Biochemist: The target is the pyridoxal phosphate homeostasis protein of a Candidatus Woesearchaeota archaeon, and the design is an 88-residue minibinder.

The target's sequence: MDIAQAARKIKEIVPKDITILAATKARAVAEIEKAINAGITDIGENYVQEAETKYPLLKGKARLHLIGHLQKNKAKLAVDLFDTIQTIGSLELATEVNRRAKNAGKVILVLIEINSGKEQNKDGIHPEEVLGLAKGIAAMPNLLLRGLMTMAPYSPDPENARPFFRKTKQLFDQLKSLNLPNTAIDTLSMGMSDTYRIAIEEGATMVRIGSGIFGERKII

The starting binder: GFEEFMRELKRKAEAIRNLKLKYEAKRRKLVELFDESDKRLYRMADADPRVDEDIYALQPAWLKKLMHINLIKLENAHKRELDRRENQ

Predicted complex (target, then binder):
Amino acid sequence: MDIAQAARKIKEIVPKDITILAATKARAVAEIEKAINAGITDIGENYVQEAETKYPLLKGKARLHLIGHLQKNKAKLAVDLFDTIQTIGSLELATEVNRRAKNAGKVILVLIEINSGKEQNKDGIHPEEVLGLAKGIAAMPNLLLRGLMTMAPYSPDPENARPFFRKTKQLFDQLKSLNLPNTAIDTLSMGMSDTYRIAIEEGATMVRIGSGIFGERKII
Amino acid sequence: GFEEFMRELKRKAEAIRNLKLKYEAKRRKLVELFDESDKRLYRMADADPRVDEDIYALQPAWLKKLMHINLIKLENAHKRELDRRENQ
Repeated sequence: MDIAQAARKIKEIVPKDITILAATKARAVAEIEKAINAGITDIGENYVQEAETKYPLLKGKARLHLIGHLQKNKAKLAVDLFDTIQTIGSLELATEVNRRAKNAGKVILVLIEINSGKEQNKDGIHPEEVLGLAKGIAAMPNLLLRGLMTMAPYSPDPENARPFFRKTKQLFDQLKSLNLPNTAIDTLSMGMSDTYRIAIEEGATMVRIGSGIFGERKII
Repeated sequence: GFEEFMRELKRKAEAIRNLKLKYEAKRRKLVELFDESDKRLYRMADADPRVDEDIYALQPAWLKKLMHINLIKLENAHKRELDRRENQ
């Protein structure tokens, strides 16, 4: 399927007030540019090192997101490459990203990643700790907290993601109701190729779609 | 009939184009306002090195953060207005 046609089809299905983020893992710059030319405004990479080879060529063409795990020792490079980091899961990481953003003279947009299933050895902060982290981030001058992100636990039945999206939406509404100063709580990033319709029904404002736009990942 | 229907579609298309142009103009003005405020801070710092250390250290990040907050609000208002017009 043509990338531009797939992107336009997804844009027709998804409500206009919901942002489609194209997940660009293992996609060449030329493929990403086709999606952008078809109207995709936001793109996301899982790995800082892969983004380093691609994203400098894409600055100014789309909003650039990190949607994968960020190690502290990669924070400097991530601040250089991305407009938004969706995977803040600790005050320690937030502090380091803020320091690197200050040194670069930038403000980095951030989402807090929630481990909505409370799975061991999975990324994201536990739901009960989210509001405390949000208050910490709000006090950091070089970070702008925009909301929350989650990856629901995998299930062969996409409907099994719904309770986790609902729980995340409830936390998002709680966070928004705090009216924390110097924040802009307007982004709930959840739902991927097999679950985005369910995520939209549960209140997502951003969905992350890879294969639905680009097709199967190419290996070499 | 058909001619009336086609005139209505043309009016809607033009209204959407005008809305997008208005949004882009507002966005450009907002960015210009904050850029000029940032340049003013730099000019004040050039005039007095001691002011430079205090003002530069304390204000630029919050000014940039405020700019981002206002750009986000403007974009969200624009998206709501576009959705409203496309759904009648």

What is the site like?

Structural biologist: It is mostly loops, bordered by helix and strand, and mixes charged and hydrophobic side chains. The structures are predicted, and every statement about binding comes from scoring their interfaces, so nothing here is measured. Each candidate carries replacements in the binder and is compared with the baseline, the best design so far.

Biochemist: How does N76R fare?

Structural biologist: It ranks worse, so the start remains the baseline. Position 76 is on the binder's third helix, but with either asparagine or arginine the placement on the target is too uncertain for contacts to explain the result.

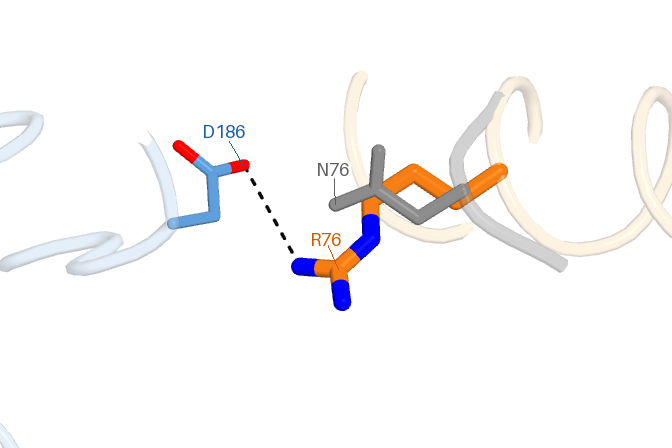
N76R near target D186, with the old side chain gray, the new one orange and the target's residues blue. Dashes in these pictures mark polar contacts in a single prediction; a bond that most other predictions lack is treated as absent in the text.

Biochemist: And D83N, further along that helix?

Structural biologist: That ranks better and becomes the baseline. Where the aspartate version has no reliable placement, N83 rests against target K16 and D17 and hydrogen-bonds to the K16 backbone. Removing a negative charge beside D17 plausibly relieves repulsion.

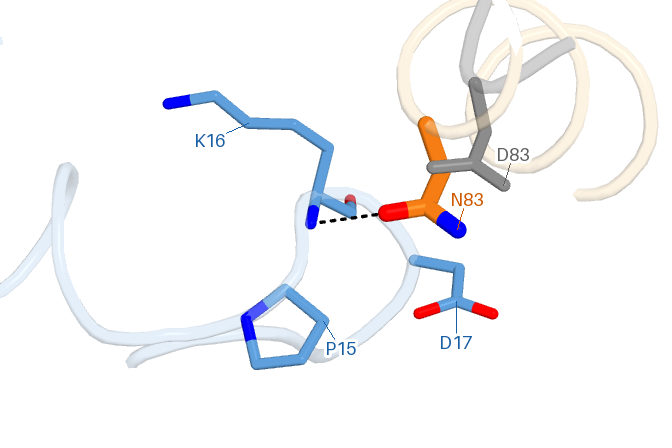
D83N beside target P15, K16 and D17.

Biochemist: What about L58T, early in the same helix?

Structural biologist: It is inferior by the score and is dropped. Neither side chain touches the target consistently. Elsewhere, binder W62 and K65 gain contacts at target N182, while binder H68 leaves target L109 and binder N83 leaves target D17. That mixed exchange gives no clear cause.

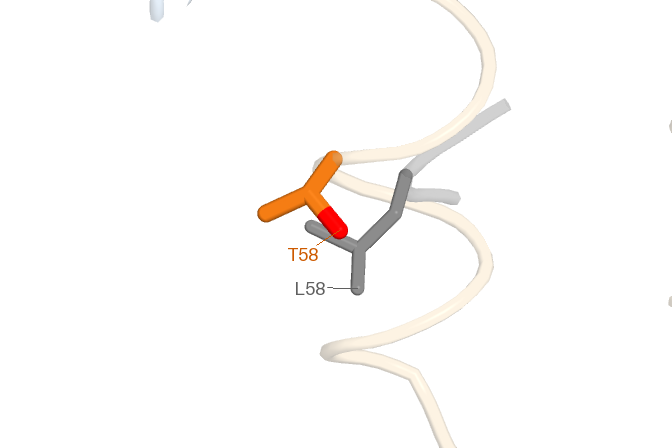
L58T, with no target residue near enough to draw.

Biochemist: Suppose the replacement is E75S.

Structural biologist: The candidate ranks far worse, so glutamate stays. In helix 3, E75 forms a salt bridge with target R63, and with serine the binder cannot be placed reliably. That charge pair may help position this particular baseline.

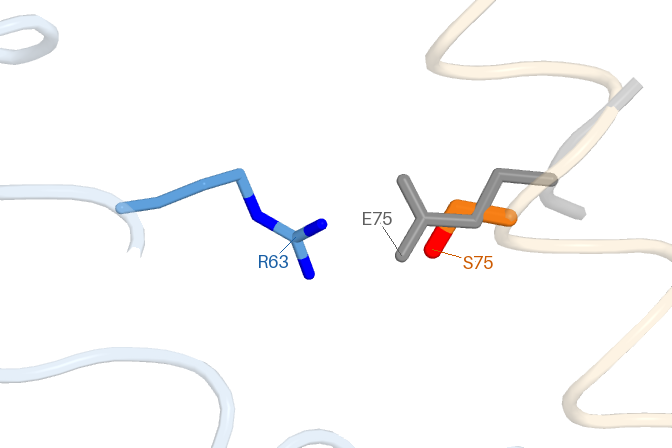
E75S laid onto the earlier design's pose, with target R63.

Biochemist: What happens with L58T, P60R and A61G together?

Structural biologist: They are predicted to boost binding greatly, and all enter the baseline. Unlike the leucine, T58 hydrogen-bonds to target K102. R60 grazes target G105, where proline had no lasting contact, and G61 adds target P141 to alanine's light contacts with V107 and N142. Binder D54 and A57 also engage K102, and binder W62 reaches target A139, though binder H68 and K79 lose contacts.

Glycine may let the helix sit closer, and removing proline may relax its backbone. No single replacement can take the credit, and L58T alone ranks worse.

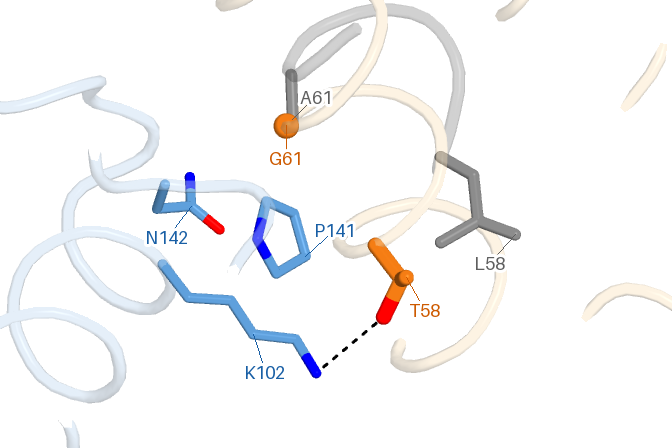
A61G and L58T with target K102, P141 and N142.

Biochemist: How about A57Q, T58E and E86Y, all in helix 3?

Structural biologist: That set is far inferior by the score and is discarded. The packing of A57 and the hydrogen bond of T58 on target K102 dwindle to glancing contacts, and tyrosine loses E86's salt bridge to target K16. The binder shifts, and its D54 also parts from K102. Loosening both ends of the helix probably explains the drop.

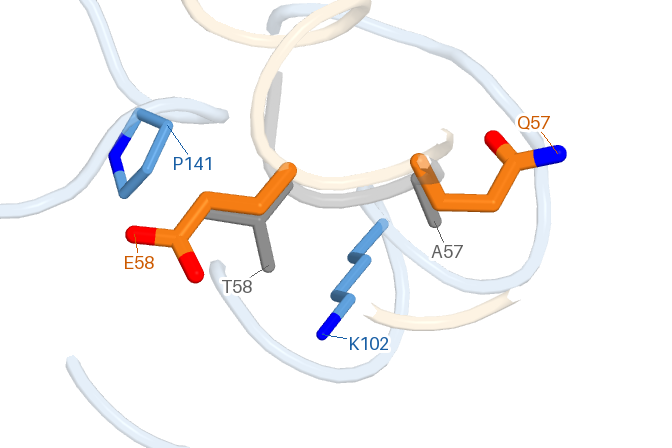
T58E and A57Q near target K102 and P141.

Biochemist: What does K22S do?

Structural biologist: It ranks better and is carried forward. This binder loop position has no persistent target contact as lysine or serine, so the interface doesn't explain the gain. The salt bridge from binder E75 to target R63 disappears, which suggests it is dispensable here.

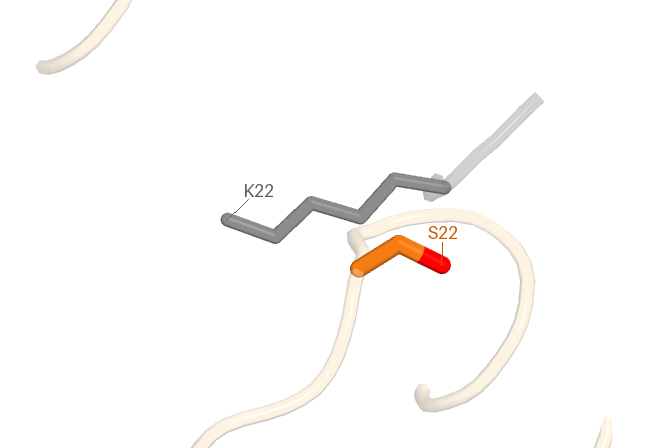
K22S, with no target residue within drawing distance.

Biochemist: And Y42K with K64L?

Structural biologist: The pair is superior by the score and joins the baseline. Position 42, in helix 2, stays off the target. In helix 3, K64's hydrogen bond to the backbone of target G105 gives way to light leucine contacts with G105 and V107. A nonpolar neighbor may suit that valine, but either replacement could be responsible.

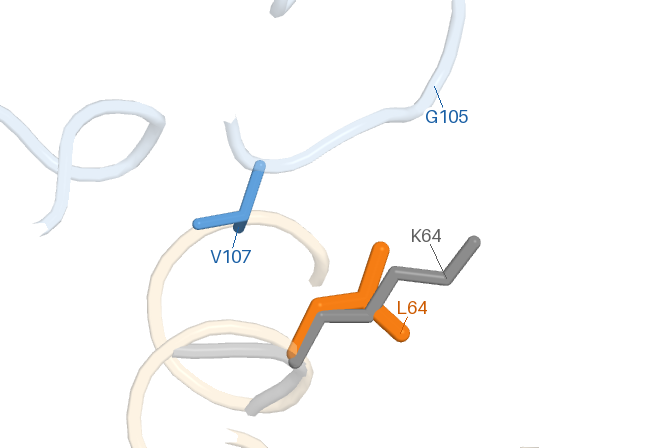
K64L beside target G105 and V107.

Biochemist: Where does a candidate with T58I, H68I and E86R land?

Structural biologist: About level, so the baseline stands. Isoleucine at 58 gives up the hydrogen bond to target K102, and arginine at 86 gives up the salt bridge to target K16. In mid-helix, I68 keeps histidine's contact with target V107 and adds L144. Extra hydrophobic packing may offset the polar losses.

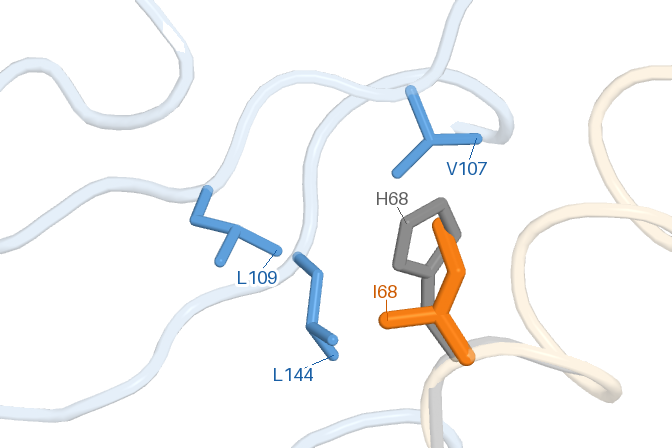
H68I among target V107, L109 and L144.

Biochemist: What of A57E plus G61W?

Structural biologist: They are predicted to diminish binding sharply and are not kept. Glutamate loses alanine's packing on target K102, while tryptophan presses against target G105 and N142 where glycine only brushed the surface. Binder D54 and T58 lose their bonds to K102 too. The bulky ring probably props the helix away, although its effect isn't isolated.

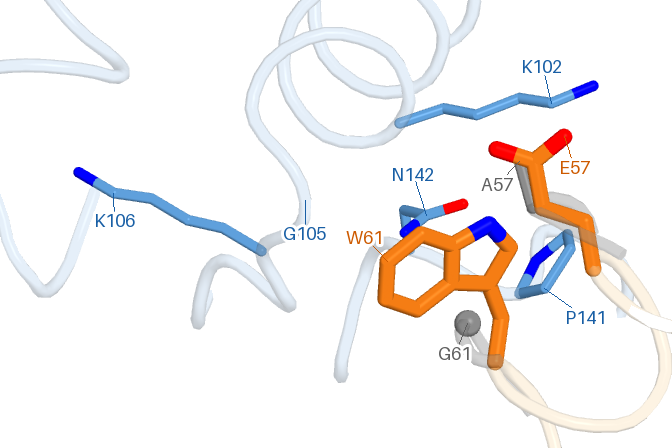
G61W and A57E with target K102, G105, P141 and N142.

Biochemist: How does L64V compare?

Structural biologist: It ranks about the same, and leucine stays. Leucine skims target G105 and V107, whereas valine settles against V107, as does binder K65. Either hydrophobic side chain seems adequate.

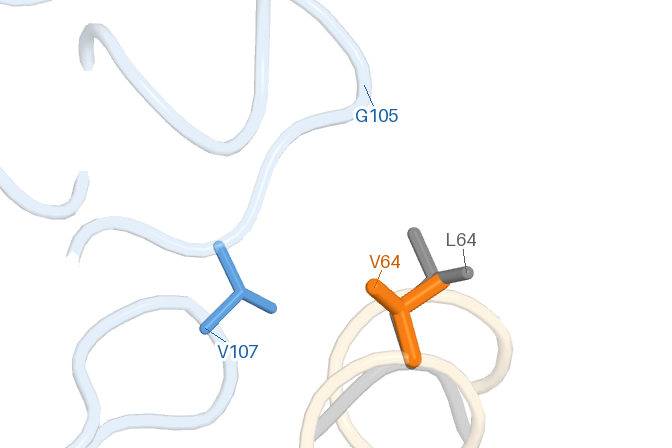
L64V next to target G105 and V107.

Biochemist: And I72L, midway along helix 3?

Structural biologist: Predicted binding is essentially unchanged, so the baseline keeps isoleucine. I72 lies against target R146 and A184. Leucine retains only R146, while binder N83 picks up target D17. The position appears to tolerate a similar nonpolar shape.

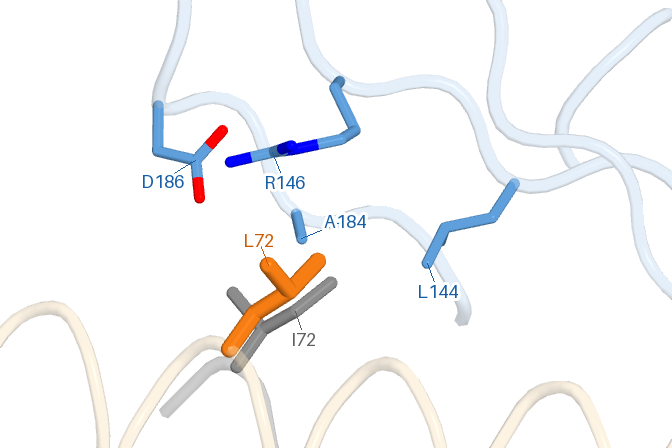
I72L with target L144, R146, A184 and D186.

Biochemist: What comes of combining T58Q, G61M and E86Y?

Structural biologist: The candidate ranks far worse and is set aside. Q58 loses the hydrogen bond to target K102, M61 lodges against target G105 and N142, and Y86 touches target K16 without a salt bridge. Binder D54 and A57 let go of K102, and new contacts from binder H68 and K79 don't compensate. Again, bulk at 61 may be obstructing the approach to K102.

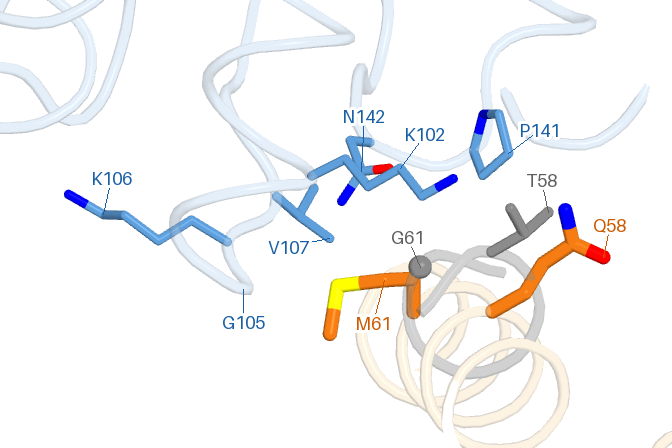
G61M and T58Q near target K102, G105, P141 and N142.

Biochemist: Take I69A with I72E.

Structural biologist: Predicted binding is greatly diminished, so both isoleucines remain. In helix 3, I69 nestles against target L144 and N182, whereas alanine scarcely reaches L144. E72 gains a salt bridge with target R146 but loses A184. The charge pair apparently cannot make up for the lost nonpolar packing.

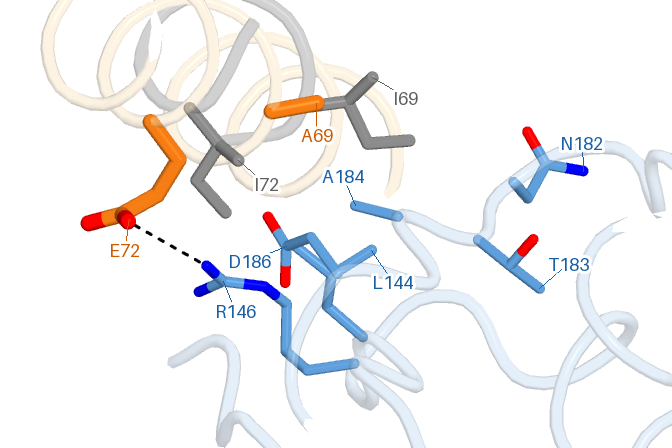
I72E and I69A with target L144, R146, N182 and A184.

Biochemist: And I69Q by itself?

Structural biologist: It is far inferior by the score, and the baseline holds. Glutamine keeps neither of isoleucine's contacts with target L144 and N182. The binder moves, separating its W62 from target M140 and breaking its E86 salt bridge to target K16. This suggests that hydrophobic packing at 69 seats the whole helix.

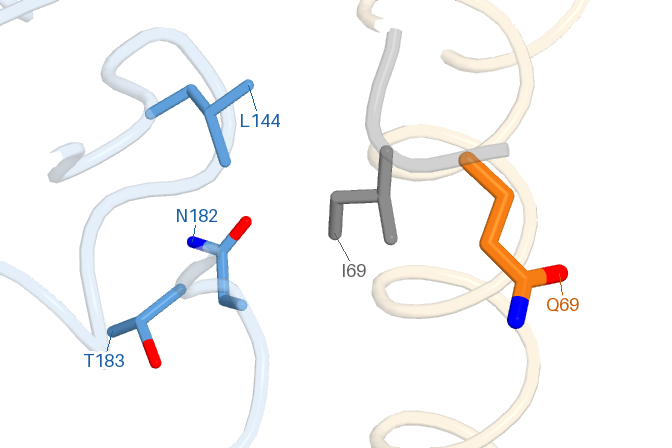
I69Q beside target L144, N182 and T183.

Biochemist: What about Q88R, at the binder's C-terminus?

Structural biologist: It makes no real difference to the ranking and isn't adopted. Neither glutamine nor arginine holds a target contact from this loop position.

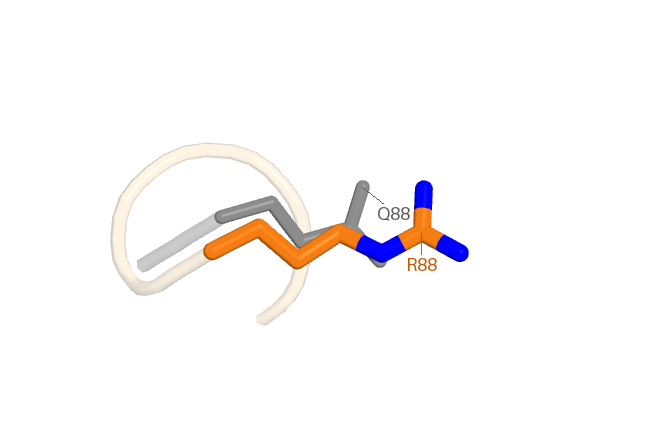
Q88R, with no target residue close enough to show.

Biochemist: How do K65E and I72D fare?

Structural biologist: They rank far worse and are left out. In the baseline, K65 hydrogen-bonds to the backbone of target A138, M140, L143 and N182, and I72 rests on target R146 and A184. With the acidic pair, no dependable binding arrangement emerges. Lysine can donate hydrogen bonds to backbone carbonyls and a carboxylate cannot, a likely cause, though D72 may contribute.

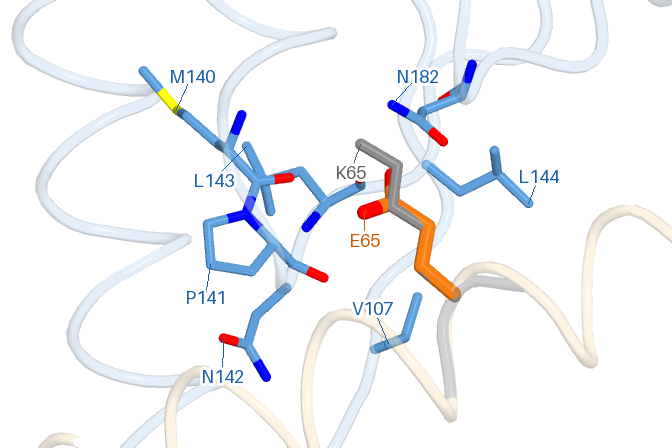
K65E laid onto the earlier design's pose, with target M140, L143, L144 and N182.

Biochemist: And D54E, K65Y and I72Y?

Structural biologist: These are predicted to diminish binding severely, leaving the baseline as it is. The binder's placement becomes uncertain, so D54's salt bridge, K65's backbone bonds and I72's packing have no trustworthy counterparts. The tyrosines may fit poorly, but the replacements cannot be judged separately.

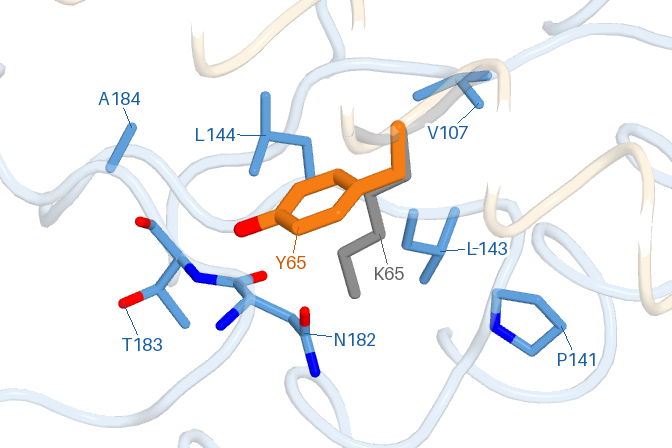
K65Y laid onto the earlier design's pose, with target P141, L143, L144 and N182.

Biochemist: Which design is best overall?

Structural biologist: The one carrying K22S, Y42K, L58T, P60R, A61G, K64L and D83N. It ranks far better than the start, and its interface is predicted with confidence.

Its sequence: GFEEFMRELKRKAEAIRNLKLSYEAKRRKLVELFDESDKRLKRMADADPRVDEDIYATQRGWLLKLMHINLIKLENAHKRELNRRENQ

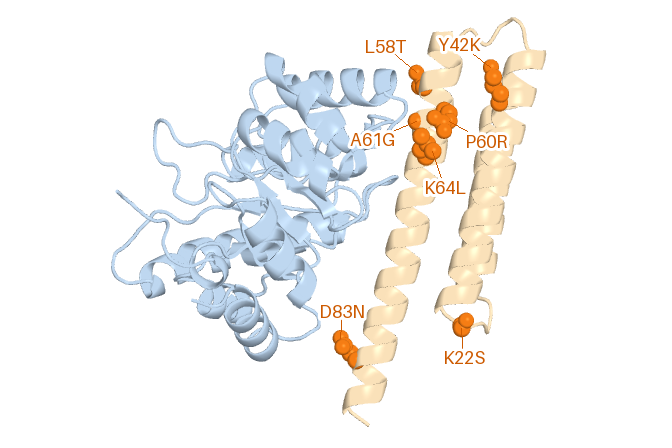
The whole final complex, with the target pale blue, the binder pale orange and side chains that differ from the start as orange spheres.

Biochemist: So what does this target want from a binder?

Structural biologist: The predictions favor an interface carried by helix 3. At its center they favor lysine at 65 to bond with the target's backbone, and isoleucine at 69 against target L144 and N182. Isoleucine or leucine suits 72, beside target R146. Around these, binder W62 covers target A139, M140 and P141, binder H68 meets target V107, and binder N76 hydrogen-bonds to target D186.

At one end, the favored arrangement gathers acidic D54, small A57 and hydrogen-bonding T58 around target K102, with glycine at binder position 61. At the other, it has neutral asparagine at 83 and glutamate at 86, which pairs with target K16.

The predictions argue against a polar replacement like glutamine at 69. Less certainly, because those replacements come in groups, they disfavor bulk at 61, losing the lysine at 65, and acidic or aromatic side chains at 72.